Q: An exposed methionine lies among the strands of the target, a phage protein, with acidic loops nearby. The binder is an antibody Fv, numbered sequentially along each chain.

Target: MPVTFEQLRIMMKESGMPVYRDDAPTTAEYPYIVYEFVNEQYKRSSNKVILDLPLYQIAVITDGTELDYKPLKEVFNQYGVEYSQFDGIPYDENDATITQFITMVRCVNE

Starting antibody: VH: QVQLQQSGAELVKPGASVKLSCKASGYSFRYMFMNWVRQRPEQGLEWIGWILLGFGDTQYNEKFKGKATLTTDTSSSTAYMQLSRLTSEDSAVYFCARILLHHGSSYWGQGTLVTVSA VL: DIVMTQSPATLSVTPGDRVSLSCRASQSIGRRLHWYQQKSHESPRLLIKYVSRLESGIPSRFSGSGSGSDFTLSINSVEPEDVGVYYCQNGDPRTVTFGAGTKLELK

Predicted complex (target, then binder):
Amino acid sequence: MPVTFEQLRIMMKESGMPVYRDDAPTTAEYPYIVYEFVNEQYKRSSNKVILDLPLYQIAVITDGTELDYKPLKEVFNQYGVEYSQFDGIPYDENDATITQFITMVRCVNE
Amino acid sequence: QVQLQQSGAELVKPGASVKLSCKASGYSFRYMFMNWVRQRPEQGLEWIGWILLGFGDTQYNEKFKGKATLTTDTSSSTAYMQLSRLTSEDSAVYFCARILLHHGSSYWGQGTLVTVSA
Amino acid sequence: DIVMTQSPATLSVTPGDRVSLSCRASQSIGRRLHWYQQKSHESPRLLIKYVSRLESGIPSRFSGSGSGSDFTLSINSVEPEDVGVYYCQNGDPRTVTFGAGTKLELK
Repeated sequence: MPVTFEQLRIMMKESGMPVYRDDAPTTAEYPYIVYEFVNEQYKRSSNKVILDLPLYQIAVITDGTELDYKPLKEVFNQYGVEYSQFDGIPYDENDATITQFITMVRCVNE
Repeated sequence: QVQLQQSGAELVKPGASVKLSCKASGYSFRYMFMNWVRQRPEQGLEWIGWILLGFGDTQYNEKFKGKATLTTDTSSSTAYMQLSRLTSEDSAVYFCARILLHHGSSYWGQGTLVTVSA
Repeated sequence: DIVMTQSPATLSVTPGDRVSLSCRASQSIGRRLHWYQQKSHESPRLLIKYVSRLESGIPSRFSGSGSGSDFTLSINSVEPEDVGVYYCQNGDPRTVTFGAGTKLELK
């Protein structure tokens, strides 16, 4: 099901993790969510923009394992959100204990 | 550790095209925004555009639309930039880079020198 | 497009000096402002992300401040190895821009 950005923001909070846009404070406790705007597509009718389709990249930042992103995935599954495959990659190449688990969600805003 | 390895220097004539490559290694390719940046002699950094490697989505600096074309080969973890209708103004070092657009680290290739000479 | 204006263009210093490099955006960019260092014949490297967050492995003498459209990179005691050009970067993924750079050189 397509979701608005406001719905997506609420769902991220429902995961039980702190949620930050773009960057988290240095005092943030693991795990937490950081999301960022990527780009926007437009849906048109009669040469007029009728829908904005913003894409968001969402990362769960953790010093733990892949189990830490599961609460977010469960919320997305519960609401039928279309999200891309979660991939785990190093968050900081100088600290291998911190992993980010990344997905993407395209929203619909009117 | 992320590494970005760029193709070797190019010497080309005006009007020609060239295709530069950038091979990524070290972690997941899918969510990497591969940026291309030009640095002409004794000048600053100019952003050309990025390609989202796993998806093929692109964003271009308006100045480089029609000049640069970004593509990717996910099976080889390689990004490409084709530069068309080269002039002497295109003589520069071209970097591929993960510049900071999204949370995480930044990493730069070693640069590829392109020389356009009659 | 967002224009990034850096000043001064060149800064001549003595080791031990405290210096500040200015970067101004033509419109507000929030906290999506990053600083890079480029030494002669090298690729740029990230110093500071999101205005003030020091990248791992960067000496603590570097710091960043500012918000919105007015940003500063500070070095509290310059060392000879800090010679190079410093660029600010607008991190808007739709239209990325770099400043023209500030060249830091020794007297």

How does it sit?

A: Heavy-chain Y31, F33, L52 and F55 gather around that methionine, target M104, while light-chain arginines face target D22 and D23. All structures and outcomes here come from computation, not measurement.

Q: What does heavy-chain G104D + light-chain G91P do?

A: The predicted effect is neutral, so the start remains the working design. In CDR-H3, the glycine grazes target Y91 and Q100, and the aspartate merely grazes I89 and Q100. Position 91 in CDR-L3 has no steady contact either way.

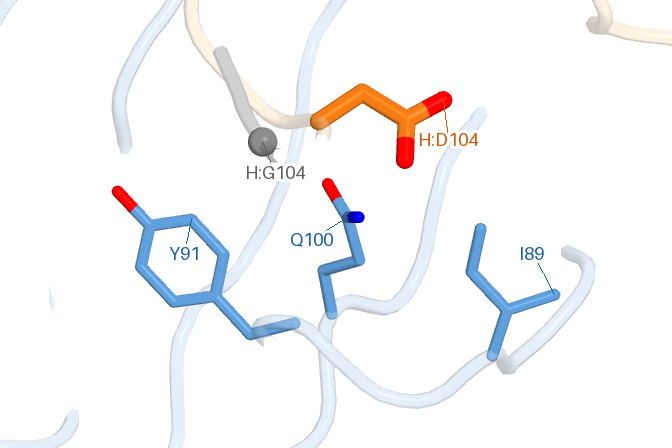
Heavy-chain G104D near target I89, Y91 and Q100, with the old side chain gray, the new one orange and target residues blue. Here and below, any dashes link polar atoms that lie close in one sampled model; the description keeps to bonds found in a majority of the models.

Q: And heavy-chain H102F + light-chain R32K?

A: This mutant is predicted to bind about as well, and is set aside. In CDR-H3, phenylalanine trades histidine's hydrogen bond to target E36 for broader packing across V34, Y35, E36, Q57 and A59. The CDR-L1 lysine keeps arginine's salt bridge to target D22 and adds one to E36. Gains and losses may cancel.

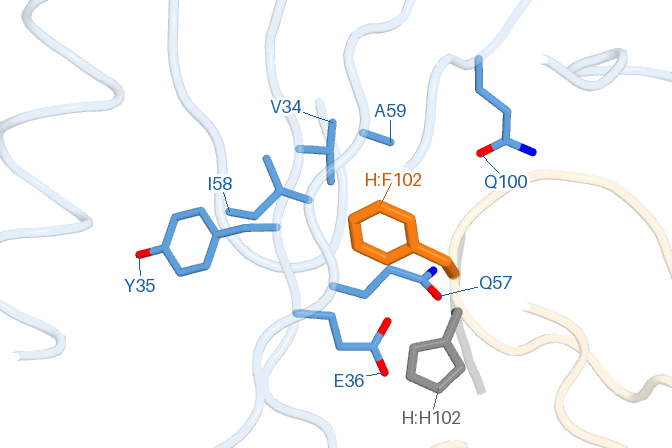
Heavy-chain H102F with target V34, Y35, E36, Q57 and A59.

Q: What about light-chain P93L + R94Q, in CDR-L3?

A: The pair is predicted to be helpful and enters the working design. Proline lies against target V38, whereas leucine rests on E36. Glutamine retains arginine's packing on target F37 and adds a hydrogen bond to the V38 backbone. An amide plausibly suits this exposed strand, though neither change can be credited alone.

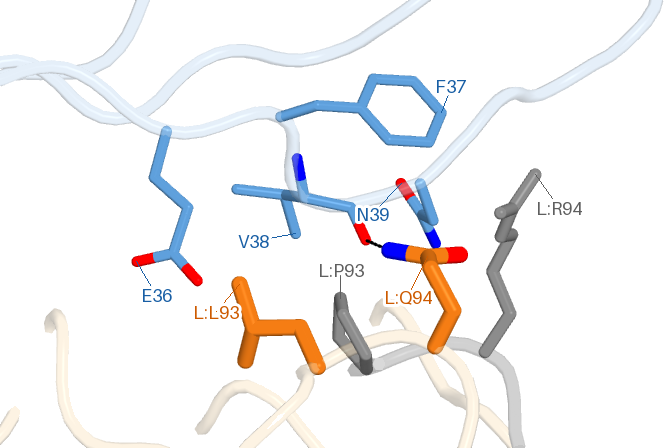
Light-chain P93L + R94Q beside target E36, F37, V38 and N39.

Q: How does heavy-chain R30N + S105V fare?

A: It is predicted to bind worse and is dropped. In CDR-H1, the short, neutral asparagine loses arginine's salt bridge to target D87. In CDR-H3, packing by valine replaces serine's backbone hydrogen bond to target E93, and heavy-chain R98 loses its salt bridge there too. Poorer charge pairing is a likely cause.

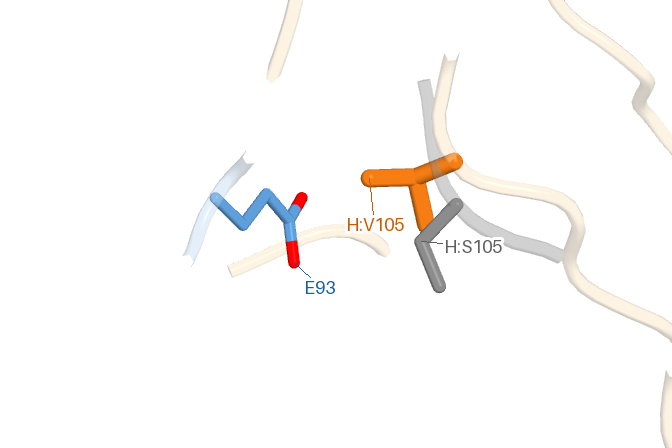
Heavy-chain S105V beside target E93.

Q: What comes of heavy-chain F55I + light-chain R53F?

A: The predicted effect is strongly negative, so neither is kept. Beforehand, F55 in CDR-H2 rests on target M104, and R53 in CDR-L2 only brushes target Y91. The mutant cannot be placed reliably on the target, leaving no new contacts to explain the loss.

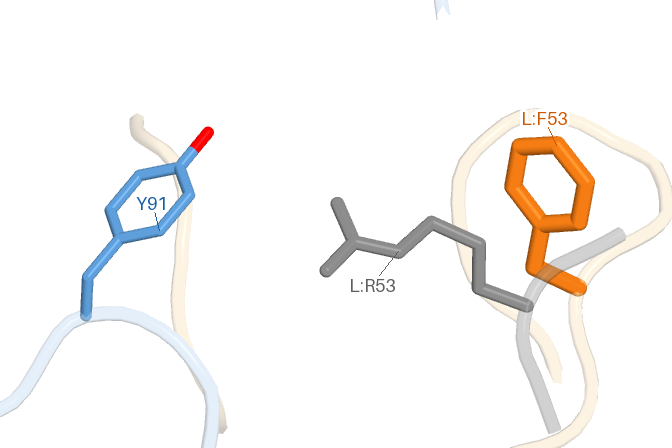
Light-chain R53F near target Y91.

Q: And heavy-chain R30K + R98K?

A: These are predicted to be very harmful and are discarded. The arginines, in CDR-H1 and at the base of CDR-H3, form salt bridges with target D87 and E93 respectively. With lysines, the binding arrangement is uncertain. Since the charge is unchanged, arginine's reach or forked tip may matter at one or both positions.

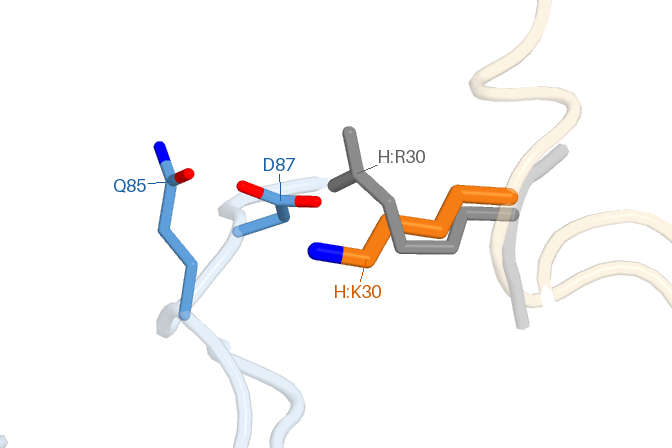
Heavy-chain R30K with target Q85 and D87.

Q: What does light-chain Y50F + R53K do in CDR-L2?

A: It is predicted to be harmless, without displacing the working design. Phenylalanine presses on target D23, which tyrosine only skims. Lysine swaps arginine's faint contact with target Y91 for a salt bridge to D23 and a hydrogen bond to the A24 backbone. Why these bring no gain is unclear.

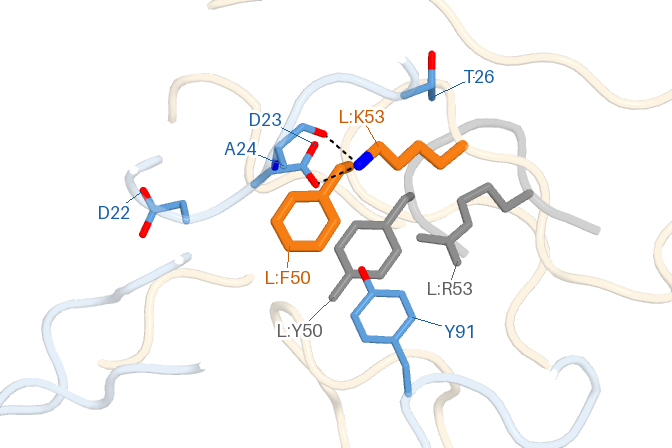
Light-chain Y50F + R53K near target D22, D23, A24 and Y91.

Q: How about heavy-chain Y27F + Y107K?

A: Predicted binding hardly moves, and the working design stands. Y27 in CDR-H1 and Y107 in CDR-H3 both lean on target E93, with Y107 also hydrogen-bonding to it. Neither replacement holds a steady contact, suggesting these tyrosine contacts are dispensable.

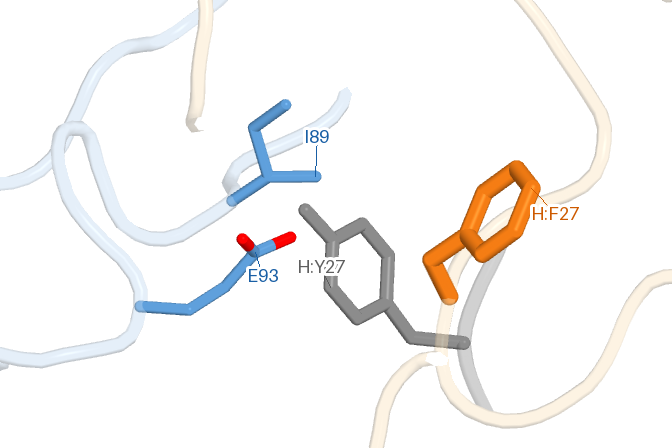
Heavy-chain Y27F near target I89 and E93.

Q: What happens with heavy-chain G104D + light-chain E55I?

A: The predicted effect is positive, and both are carried forward. Isoleucine in CDR-L2 makes no steady contact, but removes a negative charge near target D92. Where glycine only skims the target, the CDR-H3 aspartate forms a backbone-to-backbone hydrogen bond with target Y91 and packs against D92 despite their like charges. G104D gives no gain in its earlier pairing, so relieved repulsion may contribute, although the background also differs.

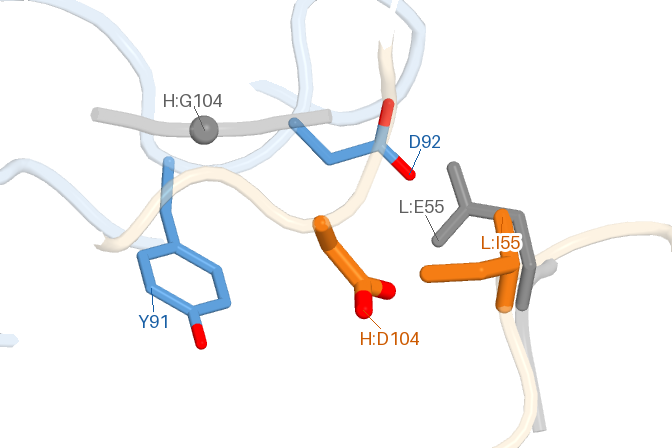
Heavy-chain G104D + light-chain E55I near target Y91 and D92, with the old binder laid onto the new pose.

Q: And heavy-chain D57N + light-chain R32K?

A: This mutant is predicted to bind no better or worse, and is not adopted. In CDR-H2, asparagine exchanges aspartate's salt bridge with target R106 for a hydrogen bond to N39. Lysine still touches target D22, but loses both arginine's salt bridge and its unfavorable closeness to R21, perhaps an even trade.

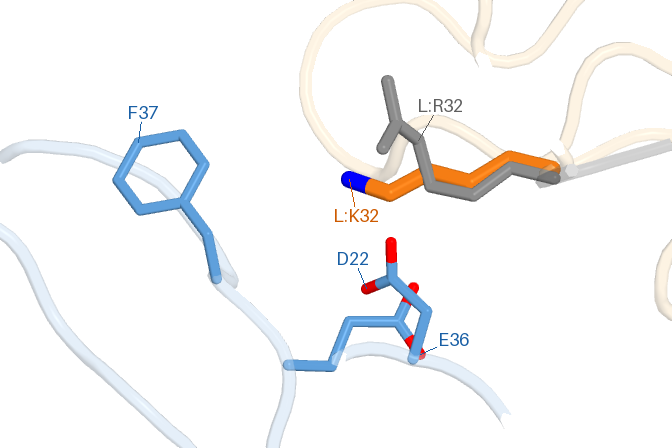
Light-chain R32K with target D22, E36 and F37.

Q: What of heavy-chain W50I + L101H?

A: It is predicted to bind far worse and is dropped. The CDR-H2 tryptophan covers target V38 and N39, while the smaller isoleucine has no steady contact. The CDR-H3 leucine lies against target E36 and Q57, which histidine hardly reaches. Lost packing across the strands probably explains the decline.

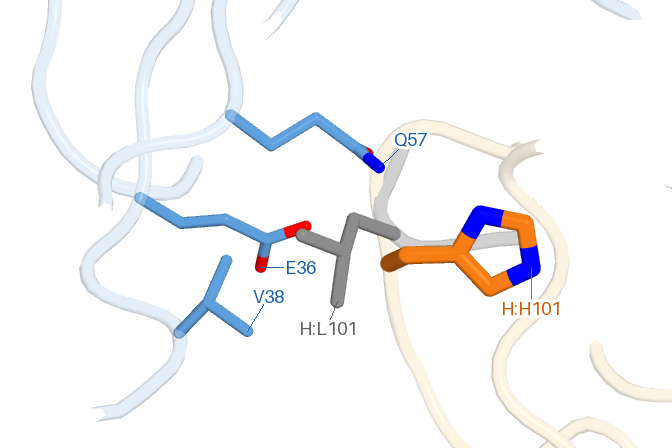
Heavy-chain L101H near target E36, V38 and Q57.

Q: How does light-chain R32K + T95N turn out?

A: The predicted effect is negligible, so the working design stays. Lysine gives up arginine's salt bridge to target D22 and its proximity to R21, only brushing D22 and E36. Neither threonine nor asparagine at CDR-L3 position 95 engages the target steadily.

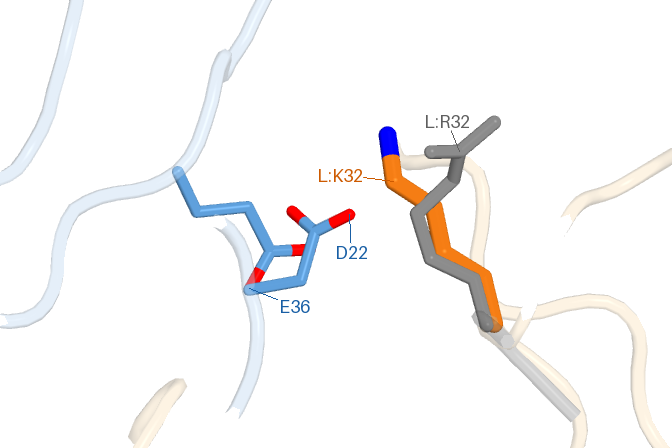
Light-chain R32K near target D22 and E36.

Q: And heavy-chain D104Q + light-chain R32K?

A: The pair is predicted to be harmless but no improvement, and is left out. Glutamine keeps the backbone bond to target Y91, adds another hydrogen bond to it and removes the repulsion with D92. Lysine again loses the salt bridge to target D22. Position 104 apparently does not need its charge.

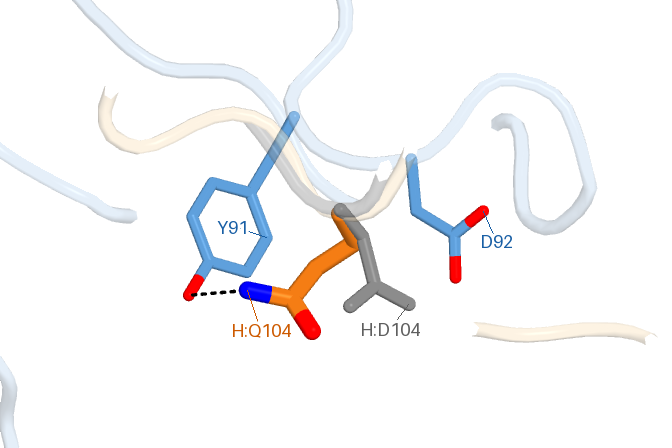
Heavy-chain D104Q with target Y91 and D92.

Q: What does heavy-chain D57S + light-chain Y50L do?

A: A large negative effect is predicted, and neither is retained. Serine, like asparagine earlier, trades the salt bridge with target R106 for a hydrogen bond to N39. Leucine keeps tyrosine's packing on target D23, but loses its contact with D22 and its hydrogen bond to E36. The tolerated D57N and Y50F mutants point toward the missing ring, without proving it.

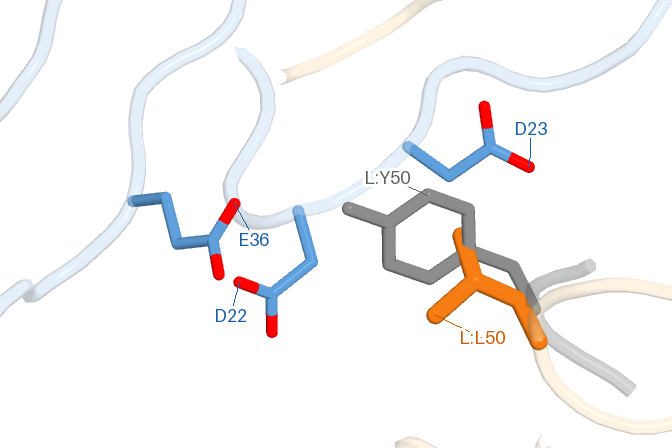
Light-chain Y50L beside target D22, D23 and E36.

Q: What about heavy-chain R30S + light-chain R32A?

A: This mutant is predicted to bind much worse and is discarded. Heavy-chain R30 hydrogen-bonds to target Q85 and pairs with D87, while light-chain R32 pairs with target D22. Serine and alanine, both short and uncharged, hold no steady contact, probably releasing both acidic patches.

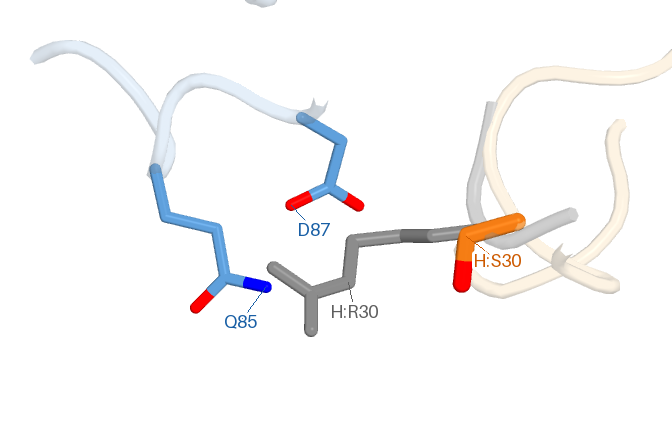
Heavy-chain R30S near target Q85 and D87.

Q: Which design comes out best overall?

A: The one with heavy-chain G104D and light-chain E55I + P93L + R94Q. It is predicted to bind far better than the start, with a confidently modelled interface.

Final antibody: VH: QVQLQQSGAELVKPGASVKLSCKASGYSFRYMFMNWVRQRPEQGLEWIGWILLGFGDTQYNEKFKGKATLTTDTSSSTAYMQLSRLTSEDSAVYFCARILLHHDSSYWGQGTLVTVSA VL: DIVMTQSPATLSVTPGDRVSLSCRASQSIGRRLHWYQQKSHESPRLLIKYVSRLISGIPSRFSGSGSGSDFTLSINSVEPEDVGVYYCQNGDLQTVTFGAGTKLELK

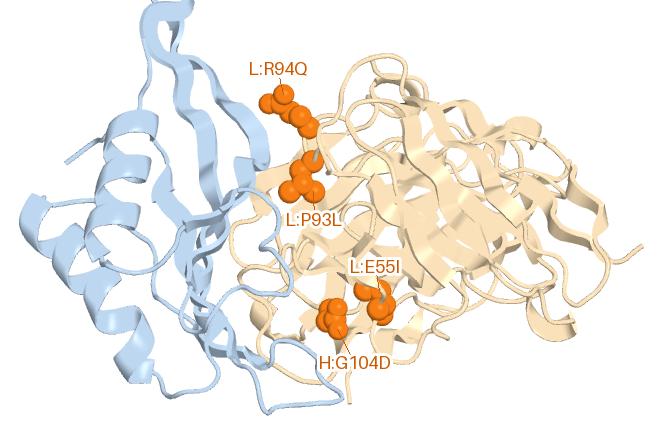
The whole final complex, target pale blue and binder pale orange, with side chains that differ from the start as orange spheres.

Q: What does this target want from a binder?

A: The predictions favor bulky side chains on its strands: heavy-chain Y31 and L52 at target M104, F55 at S84, W50 over V38, and L101 against E36 and Q57. They favor heavy-chain arginines at 30 and 98, facing target D87 and E93. Near target D22 and D23, they favor an aromatic ring at light-chain 50 and either arginine or lysine at light-chain 32.

Light-chain L93 with Q94 suits the strand around target V38. By the loop holding target Y91 and D92, the models prefer aspartate or glutamine at heavy-chain 104 alongside an uncharged light-chain 55. They argue against shrinking the large aromatics at heavy-chain 50 and 55 or light-chain 50, and against replacing those heavy-chain arginines, even with lysine. Because the changes come in pairs, each single-position preference remains an inference.